# Mutational analysis of an antibody Fv against a CUB domain of human cubilin

The starting design is an antibody Fv modelled across the strands and loops of a human cubilin CUB domain. All structures and binding outcomes here are predictions, with no experimental measurements behind them.

Target sequence: CGESLSGINGSFSYRSPDVGYVHDVNCFWVIKTEMGKVLRITFTFFRLESMDNCPHEFLQVYDGDSSSAFQLGRFCGSSLPHELLSSDNALYFHLYSEHLRNGRGFTVRWETQ

Starting design: VH: QVQLQQSGPGLVKPSGTLSLTCAVSGASISDYGTWSWVRQSPGRGLEWIGGIFFLESIKYSPSLKSRVTMSVDQPKNQFSLHLTSVTAADTAVYYCARMRRRRNYWGQGTLVTVSS VL: DIQLTQSPSSLSVSVGDRVTITCRASQAIDYSLAWYQQKPGKAPKLLLYAADFLQSGVPSRFSGSGSGTDFTLTISSLQPEDFATYYCQHESDRFFFGGGTKVEIK

The two are predicted to dock like this:
């Protein structure tokens, strides 16, 4: 699960399966835009399990094109994460869940600056 | 198969320091989840002592915070418990555990007796 | 700090009985509650997590329910191997336990 995405603008979503639940979710997305530009992302939907420090379920965002990059934030719960800016032309997303219930997911929109 | 192997002395003198080590095999201590110590005094319930959260932070039970220290030895894939100024009230079976849903693992337990 | 109050503290029951144990959290914790079984001389064993999800290898006679502040563990038809002490636990970066419920043979 996950994908590599490119372009000046765009959107991607993840939604949990309609039936049952999924264990050990590890999904990865990378967004790349034009060299020399930066990404601005916003969330229009966000619902993961709400728990302090997100120990069992989270979306982690990295400032670069891999999980080796600087971590911009780790998000869970039902509040929309704040807007994020990359320092270069890529962002990397990791969805982790030990046990993903139905009704979970997020939608990310990006713009090039 | 993930295993948590405990080691450390089972007898500690009053006012001394209780020290235990948990060696992890079959998983990396840097994996997601919380690596915890839990104790159980004779005839009492389970008491969470503290835990290491993704190697990012360590949290302690408020009742023990002033006397407890936990540490990680990443090269040896181990984590440790130190409890200072022990009294007879600290006599208990001590467990290390990985607190992760589905992949929840416990050590065998170590009885530590505080006695002169 | 979240406090978990289990009731009853002990039960005297017979094989085949339906057993219900409750756990109340001092404030809302969504579904972040686990149930453990412990037999004398053994480490605790995880039975359920996320309030109502059965750990692999746990018999289907065990079930959980609840969210927010009130949670229940049910054993639909008690078996001889189910005589044990049961604990609820808050699943967070602090893993506080309830006081336990001892299930004994009548």
């Amino acid at each position: 699960c996950g994908e590599s995405l490119s372009g000046i603008n765009g959107s991607f979503s993840y939604r949990s399966p309609d039936v049952g639940y999924v264990h050990d979710v590890n999904c990865f997305w990378v967004i790349k835009t034009e060299m020399g530009k930066v990404l601005r992302i916003t969330f229009t939907f966000f619902r993961l399990e709400s728990m302090d420090n997100c120990p069992h379920e989270f979306l982690q965002v990295y400032d670069g094109d891999s999980s080796s990059a600087f971590q911009l934030g780790r998000f869970c719960g039902s509040s929309l994460p704040h807007e994020l800016l990359s320092s270069d032309n890529a962002l990397y997303f990791h969805l982790y869940s030990e046990h993903l219930r139905n009704g979970r997911g997020f939608t990310v929109r990006w713009e090039t600056q | 198969q993930v295993q948590l192997q405990q080691s450390g002395p089972g007898l500690v003198k009053p006012s001394g320091t209780l020290s235990l080590t948990c060696a992890v095999s079959g998983a990396s201590i840097s994996d997601y989840g919380t690596w915890s110590w839990v104790r159980q005094s004779p005839g009492r319930g389970l008491e969470w002592i503290g835990g290491i959260f993704f190697l990012e932070s360590i949290k302690y039970s408020p009742s023990l915070k002033s006397r407890v220290t936990m540490s990680v030895d990443q090269p040896k894939n181990q984590f440790s418990l130190h409890l200072t100024s022990v009294t007879a009230a600290d006599t208990a079976v001590y467990y290390c555990a990985r607190m992760r849903r589905r992949r929840n693992y416990w050590g065998q337990g170590t009885l530590v007796t505080v006695s002169s | 700090d979240i406090q978990l109050t289990q009731s009853p503290s002990s039960l005297s029951v017979s094989v085949g009985d339906r057993v219900t144990i409750t756990c109340r959290a001092s404030q809302a914790i969504d579904y972040s509650l686990a149930w453990y079984q412990q037999k004398p001389g053994k480490a605790p064993k995880l039975l359920l997590y996320a309030a109502d999800f059965l750990q692999s290898g746990v018999p289907s006679r065990f079930s959980g329910s609840g969210s927010g502040t009130d949670f229940t563990l049910t054993i639909s038809s008690l078996q001889p191997e189910d005589f044990a002490t049961y604990y609820c636990q808050h699943e967070s970066d602090r893993f506080f336990f309830g006081g336990g419920t001892k299930v004994e043979i009548k």

Numbering is sequential along each chain, and binder residues are marked VH or VL. VH Tyr32 rests on target Phe58 and Tyr96, while VH Phe53 and Phe54 meet target Pro55. The arginines of CDR-H3 pair with target Asp24, Glu49 and Glu98. The light chain contacts target Met51 and Asn53, along with the region around target His99 and Arg101.

## 1. VH Phe53Met and VL Glu91Tyr

Predicted affinity falls relative to the starting design. VH Phe53 originally lies against target Asn53 and Pro55, while VL Glu91 only grazes target Met51 and His56. Flexible methionine may replace the ring poorly, or tyrosine may crowd its neighbours, but the mutant cannot be placed reliably.

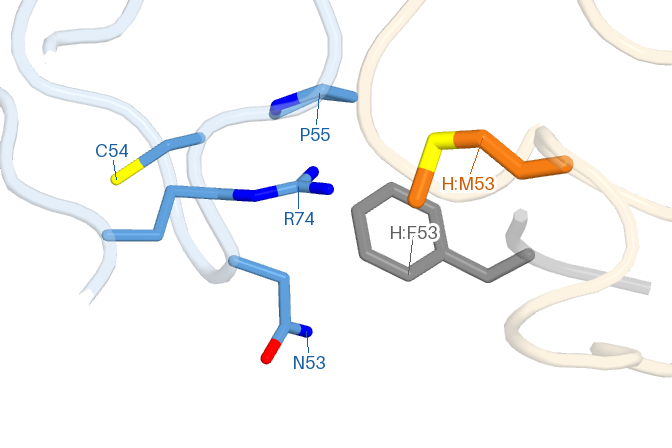
VH Phe53Met, with the old side chain gray, the new one orange, and target Asn53, Pro55 and Arg74 blue. These views use one predicted model apiece and draw its polar contacts as dashes; only those that persist from model to model count as bonds in the text.

## 2. VH Tyr32Asn, VH Phe54Leu and VL Ser32Thr

This mutant is expected to bind less tightly than the starting design. It removes the VH rings covering target Pro55, Phe58, Arg74 and Tyr96, and adds a methyl group beside target Met51. Lost aromatic packing is a plausible cause, although the new contacts are uncertain.

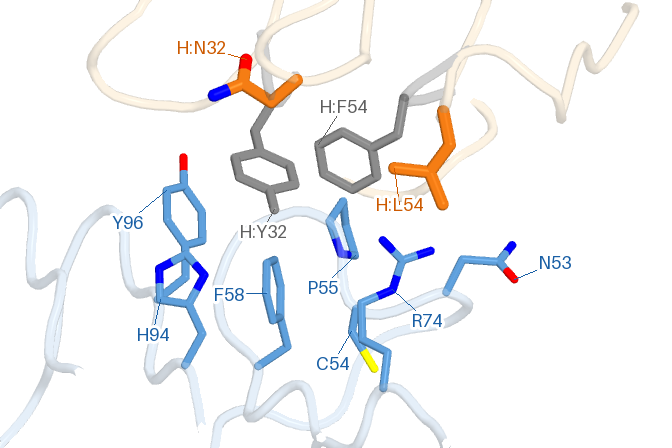
VH Tyr32Asn and Phe54Leu, overlaid on the earlier pose, near target Pro55, Phe58 and Tyr96.

## 3. VH Tyr32Gln, VH Phe53Trp and VH Phe54His

The prediction here is weaker binding than the starting design. Glutamine lacks the flat face that VH Tyr32 offers target Phe58 and Tyr96, while the rings at target Pro55 change in size and polarity. No dependable pose emerges, and the effects cannot be separated.

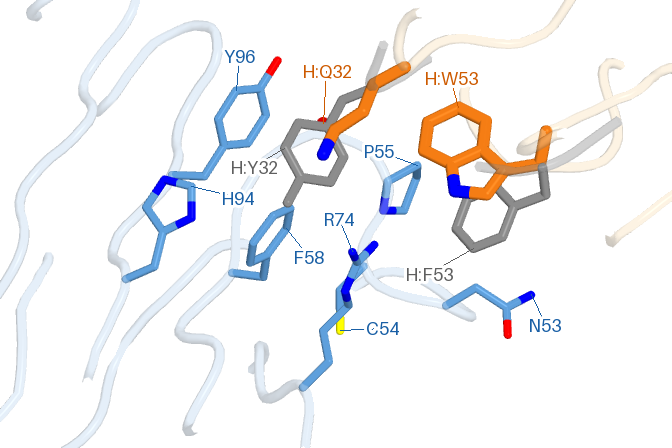
VH Tyr32Gln and Phe53Trp with target Asn53, Pro55, Phe58 and Tyr96.

## 4. VH Tyr32Val, VH Arg100Gly and VL Glu91Arg

The computed verdict is worsened binding. Glycine cannot keep the salt bridge from VH Arg100 to target Glu98 or its hydrogen bond to target Tyr96. Valine removes an aromatic ring, and the VL mutation reverses a charge near target His56. Any could contribute, as the mutant's placement is unresolved.

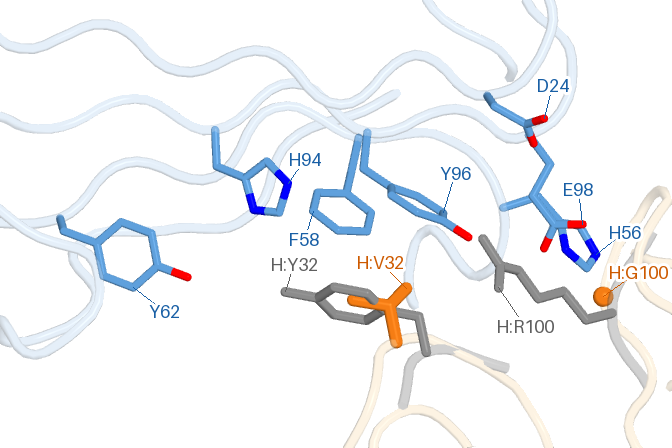
VH Tyr32Val and Arg100Gly with target Phe58, Tyr96 and Glu98.

## 5. VH Glu56Thr, VH Arg103Met and VL Ser92Phe

Predicted affinity goes down, leaving the start as the best design so far. Neutral side chains replace the salt-bridge partners of target Arg74 and Asp24, and a bulky ring replaces the serine against target Met51. Without a trustworthy pose, lost charge pairing and crowding remain conjectures.

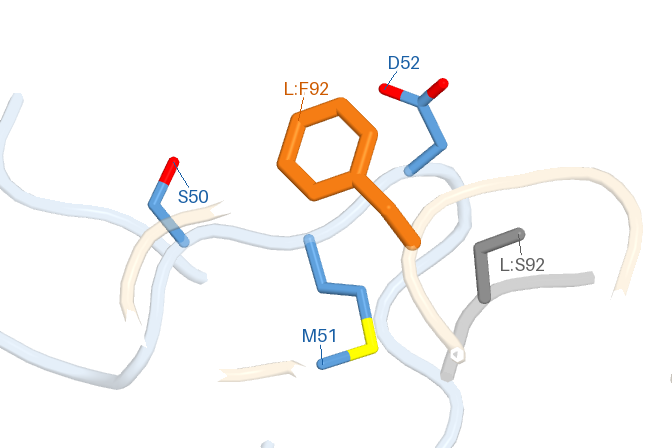
VL Ser92Phe, overlaid on the earlier pose, beside target Ser50, Met51 and Asp52.

## 6. VH Arg100Lys and VL Phe95Tyr

This mutant is expected to bind far more tightly than the starting design, and both mutations are carried forward. VH Lys100 preserves the arginine's contacts with target Tyr96 and Glu98. Whereas VL Phe95 has no stable contact, tyrosine lies against target His56 and hydrogen-bonds to it. VH Glu56 also gains a hydrogen bond to target Gln71. The added hydroxyl is the likeliest explanation, though it is not tested alone.

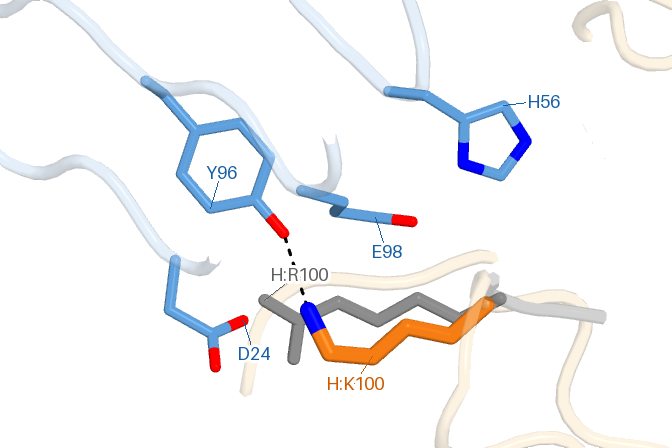
VH Arg100Lys with target Asp24, His56, Tyr96 and Glu98.

## 7. VH Lys59Gly and VL Tyr95His

Here the prediction is much weaker binding than the best design so far. Histidine loses the tyrosine's hold on target His56, perhaps through shorter reach, and glycine gives up a glancing contact with target Asn53. VH Glu56 also releases target Gln71 and Arg74. New contacts from VL Glu91 and Ser92 apparently fail to compensate.

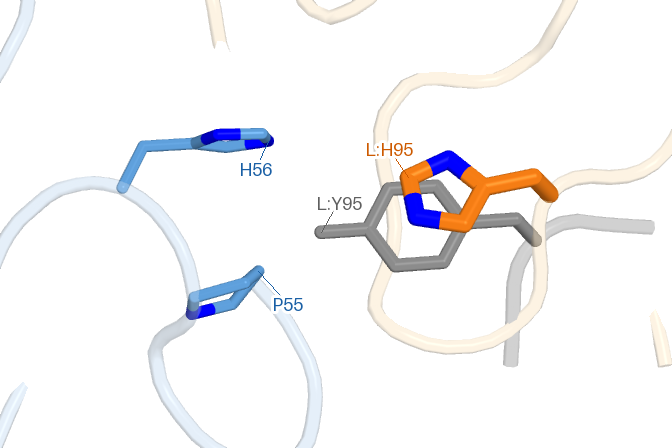
VL Tyr95His beside target Pro55 and His56.

## 8. VH Phe54His, VH Arg101Trp and VL Tyr49Ser

The computed verdict is improved binding, making this the best design so far. VH Trp101 gives up the salt bridge to target Glu49, keeps the backbone hydrogen bond to target Glu98, and spreads across target Glu49, Met51, His56, Glu57, Glu98 and His99. VH His54 trades packing against target Phe58 and Arg74 for a hydrogen bond to the target Pro55 backbone. VL Ser49 no longer reaches target His99.

Elsewhere, VL Asp30 gains a salt bridge to target Arg47, while VH Lys100 loses its polar contacts. Broad packing may suit this partly acidic patch better than charge pairing, although no mutation is isolated.

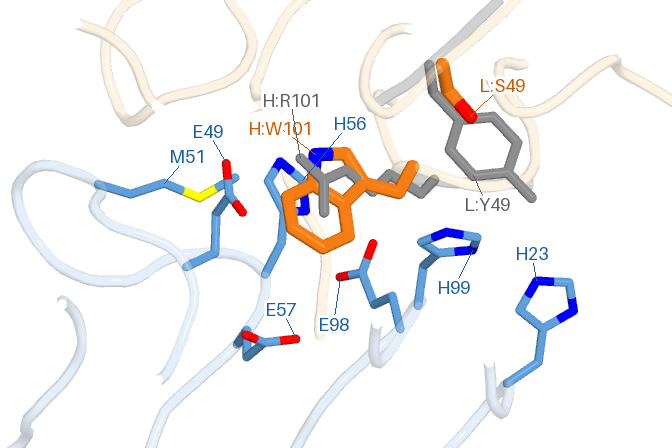
VH Arg101Trp and VL Tyr49Ser with target Glu49, Met51, His56, Glu98 and His99.

## 9. VH Trp101Arg, VL Ser32Tyr and VL Ser49Tyr

Predicted affinity drops sharply, and no reliable pose results. The reversions remove the tryptophan's broad packing and restore a framework tyrosine. Both restored residues are accommodated in earlier designs, so suspicion also falls on VL Ser32Tyr, which puts a large ring where serine now hydrogen-bonds to target Glu49.

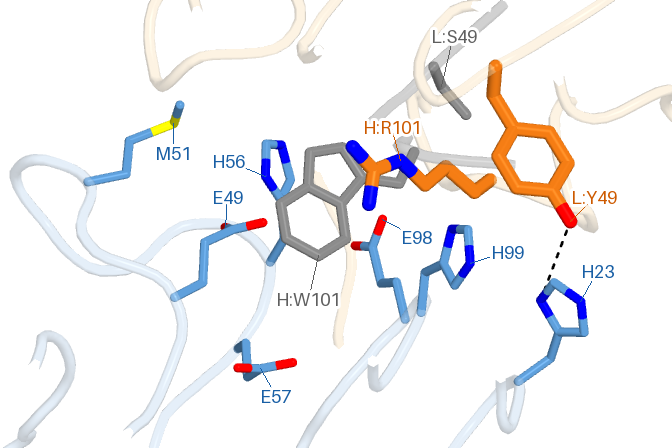
VH Trp101Arg and VL Ser49Tyr with target His23, Glu49, His56 and His99.

## 10. VH Tyr32Ile and VL Tyr31Asp

This mutant is expected to bind far less tightly than the best design so far. Isoleucine removes the ring against target Phe58 and Tyr96. Aspartate replaces a tyrosine that leans on target Arg101 and makes a backbone hydrogen bond to target Glu49. The new geometry is uncertain, but lost packing and repulsion from that glutamate are both plausible.

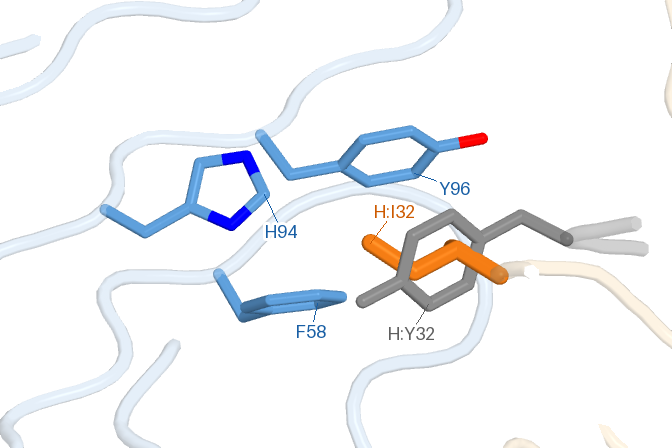
VH Tyr32Ile beside target Phe58, His94 and Tyr96.

## 11. VH Phe53Ile, VL Ile29Trp and VL Ala50Pro

The prediction is much weaker binding, with no credible placement. Proline may distort the backbone through which VL Ala50 hydrogen-bonds to target Arg101. Alternatively, tryptophan may be too large where VL Ile29 skims target Glu49 and Ser50, or VH Ile53 may fit target Pro55 poorly.

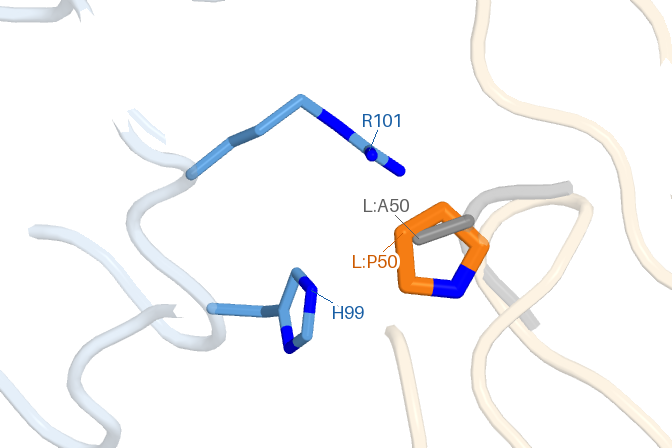
VL Ala50Pro, overlaid on the earlier pose, beside target His99 and Arg101.

## 12. VH Arg102Gly and VL Ser92Asn

The computed verdict is greatly worsened binding. VH Arg102 lies against target His23 and pairs with target Asp24; glycine removes that side chain and may loosen the loop. Asparagine could also disturb the hydrogen bond from VL Ser92 to the target Asp52 backbone, though the mutant's contacts cannot be assigned.

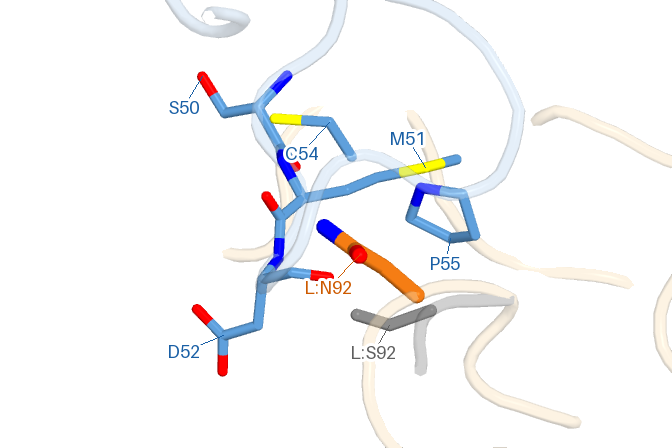
VL Ser92Asn, overlaid on the earlier pose, near target Ser50, Met51 and Asp52.

## 13. VH Trp101Arg and VL Asp93Ser

Predicted affinity goes down. Arginine recovers its salt bridge to target Glu49 but leaves target Met51, Glu57 and His99 uncovered, and VL Asp30 loses its pairing with target Arg47. Serine relieves a like-charge approach to target Asp52 but gives up packing there and at target Asn53. The result suggests that packing outweighs these electrostatic gains.

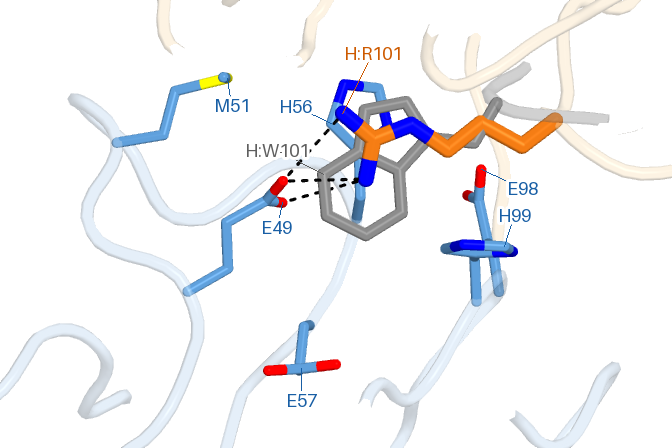
VH Trp101Arg with target Glu49, Met51, His56, Glu57, Glu98 and His99.

## 14. VL Asp30Glu, VL Phe53Asp and VL Ser92His

This mutant is expected to bind more tightly than the best design so far, and replaces it. VL Asp53 retains the phenylalanine's packing against target Tyr21, His23 and His99 while adding hydrogen bonds to each; a carboxylate plausibly suits these polar rings. VL His92 still bonds to the target Asp52 backbone and now engages target Ser50. VL Glu30 preserves the salt bridge to target Arg47. Added hydrogen bonding, including from VH His54 to the target Cys54 backbone, may explain the joint gain.

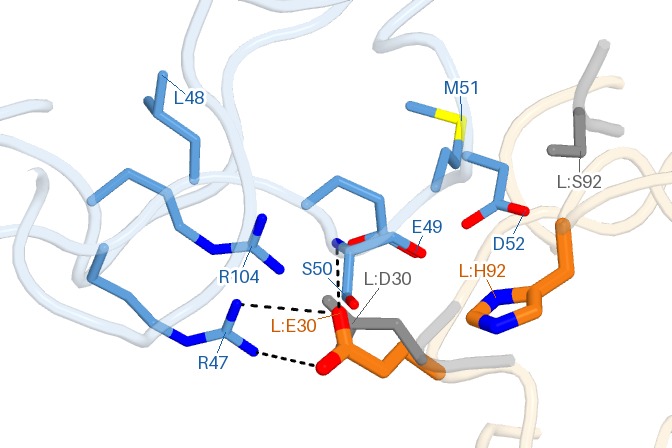
VL Asp30Glu and Ser92His with target Arg47, Glu49, Ser50 and Asp52.

## 15. VH Arg102Tyr and VL Ala50Leu

Here the prediction is much weaker binding. Tyrosine still covers target His23, Asp24 and Glu98, but loses the hydrogen bond to the histidine and reduces the aspartate salt bridge to a hydrogen bond. Leucine keeps alanine's contacts with target His99 and Arg101, while CDR-H2 loses some of its own. The missing charge may matter, but VH Lys100 takes over pairing with target Asp24, so the contacts only partly explain so large a loss.

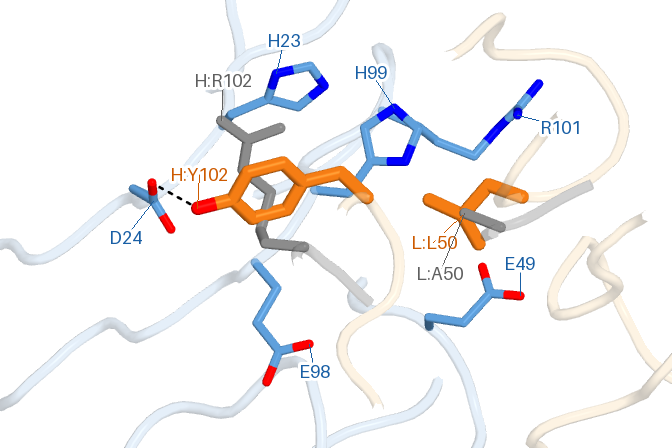
VH Arg102Tyr and VL Ala50Leu with target His23, Asp24, His99 and Arg101.

## The final design and the target's preferences

Mutant 14 is the best overall, with a confidently modelled interface and far better predicted binding than the start. It carries VH Phe54His, Arg100Lys and Arg101Trp, together with VL Asp30Glu, Tyr49Ser, Phe53Asp, Ser92His and Phe95Tyr.

Final design: VH: QVQLQQSGPGLVKPSGTLSLTCAVSGASISDYGTWSWVRQSPGRGLEWIGGIFHLESIKYSPSLKSRVTMSVDQPKNQFSLHLTSVTAADTAVYYCARMKWRRNYWGQGTLVTVSS VL: DIQLTQSPSSLSVSVGDRVTITCRASQAIEYSLAWYQQKPGKAPKLLLSAADDLQSGVPSRFSGSGSGTDFTLTISSLQPEDFATYYCQHEHDRYFFGGGTKVEIK

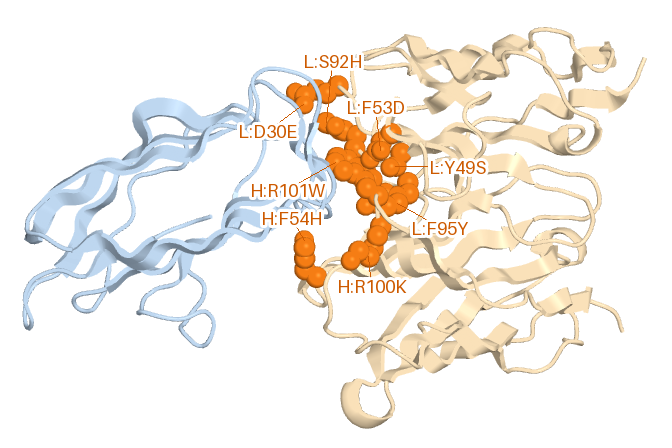
The final complex, with the target pale blue, the binder pale orange and side chains that differ from the start as orange spheres.

Because every mutant combines changes, preferences at single positions remain inferences. The predictions favour aromatic packing from tyrosine at VH 32 against target Phe58 and Tyr96, phenylalanine at VH 53 beside target Asn53, and tryptophan at VH 101 across target Met51, His56 and His99. They favour hydrogen bonds from tyrosine at VL 95 to target His56, from aspartate at VL 53 to target Tyr21, His23 and His99, and from histidines at VH 54 and VL 92 to the target's loop backbone. Complementary charges complete the site: arginine at VH 102 for target Asp24, and acids at VH 56, VL 30 and VL 52 for target Arg74, Arg47 and Arg101, respectively.

The predictions argue against removing the rings at VH 32 and VL 31, replacing VH Arg102, or enlarging VL Ser32 and Ala50. They also disfavour trading the broad packing of VH Trp101 for a salt bridge, even with an acidic partner within reach.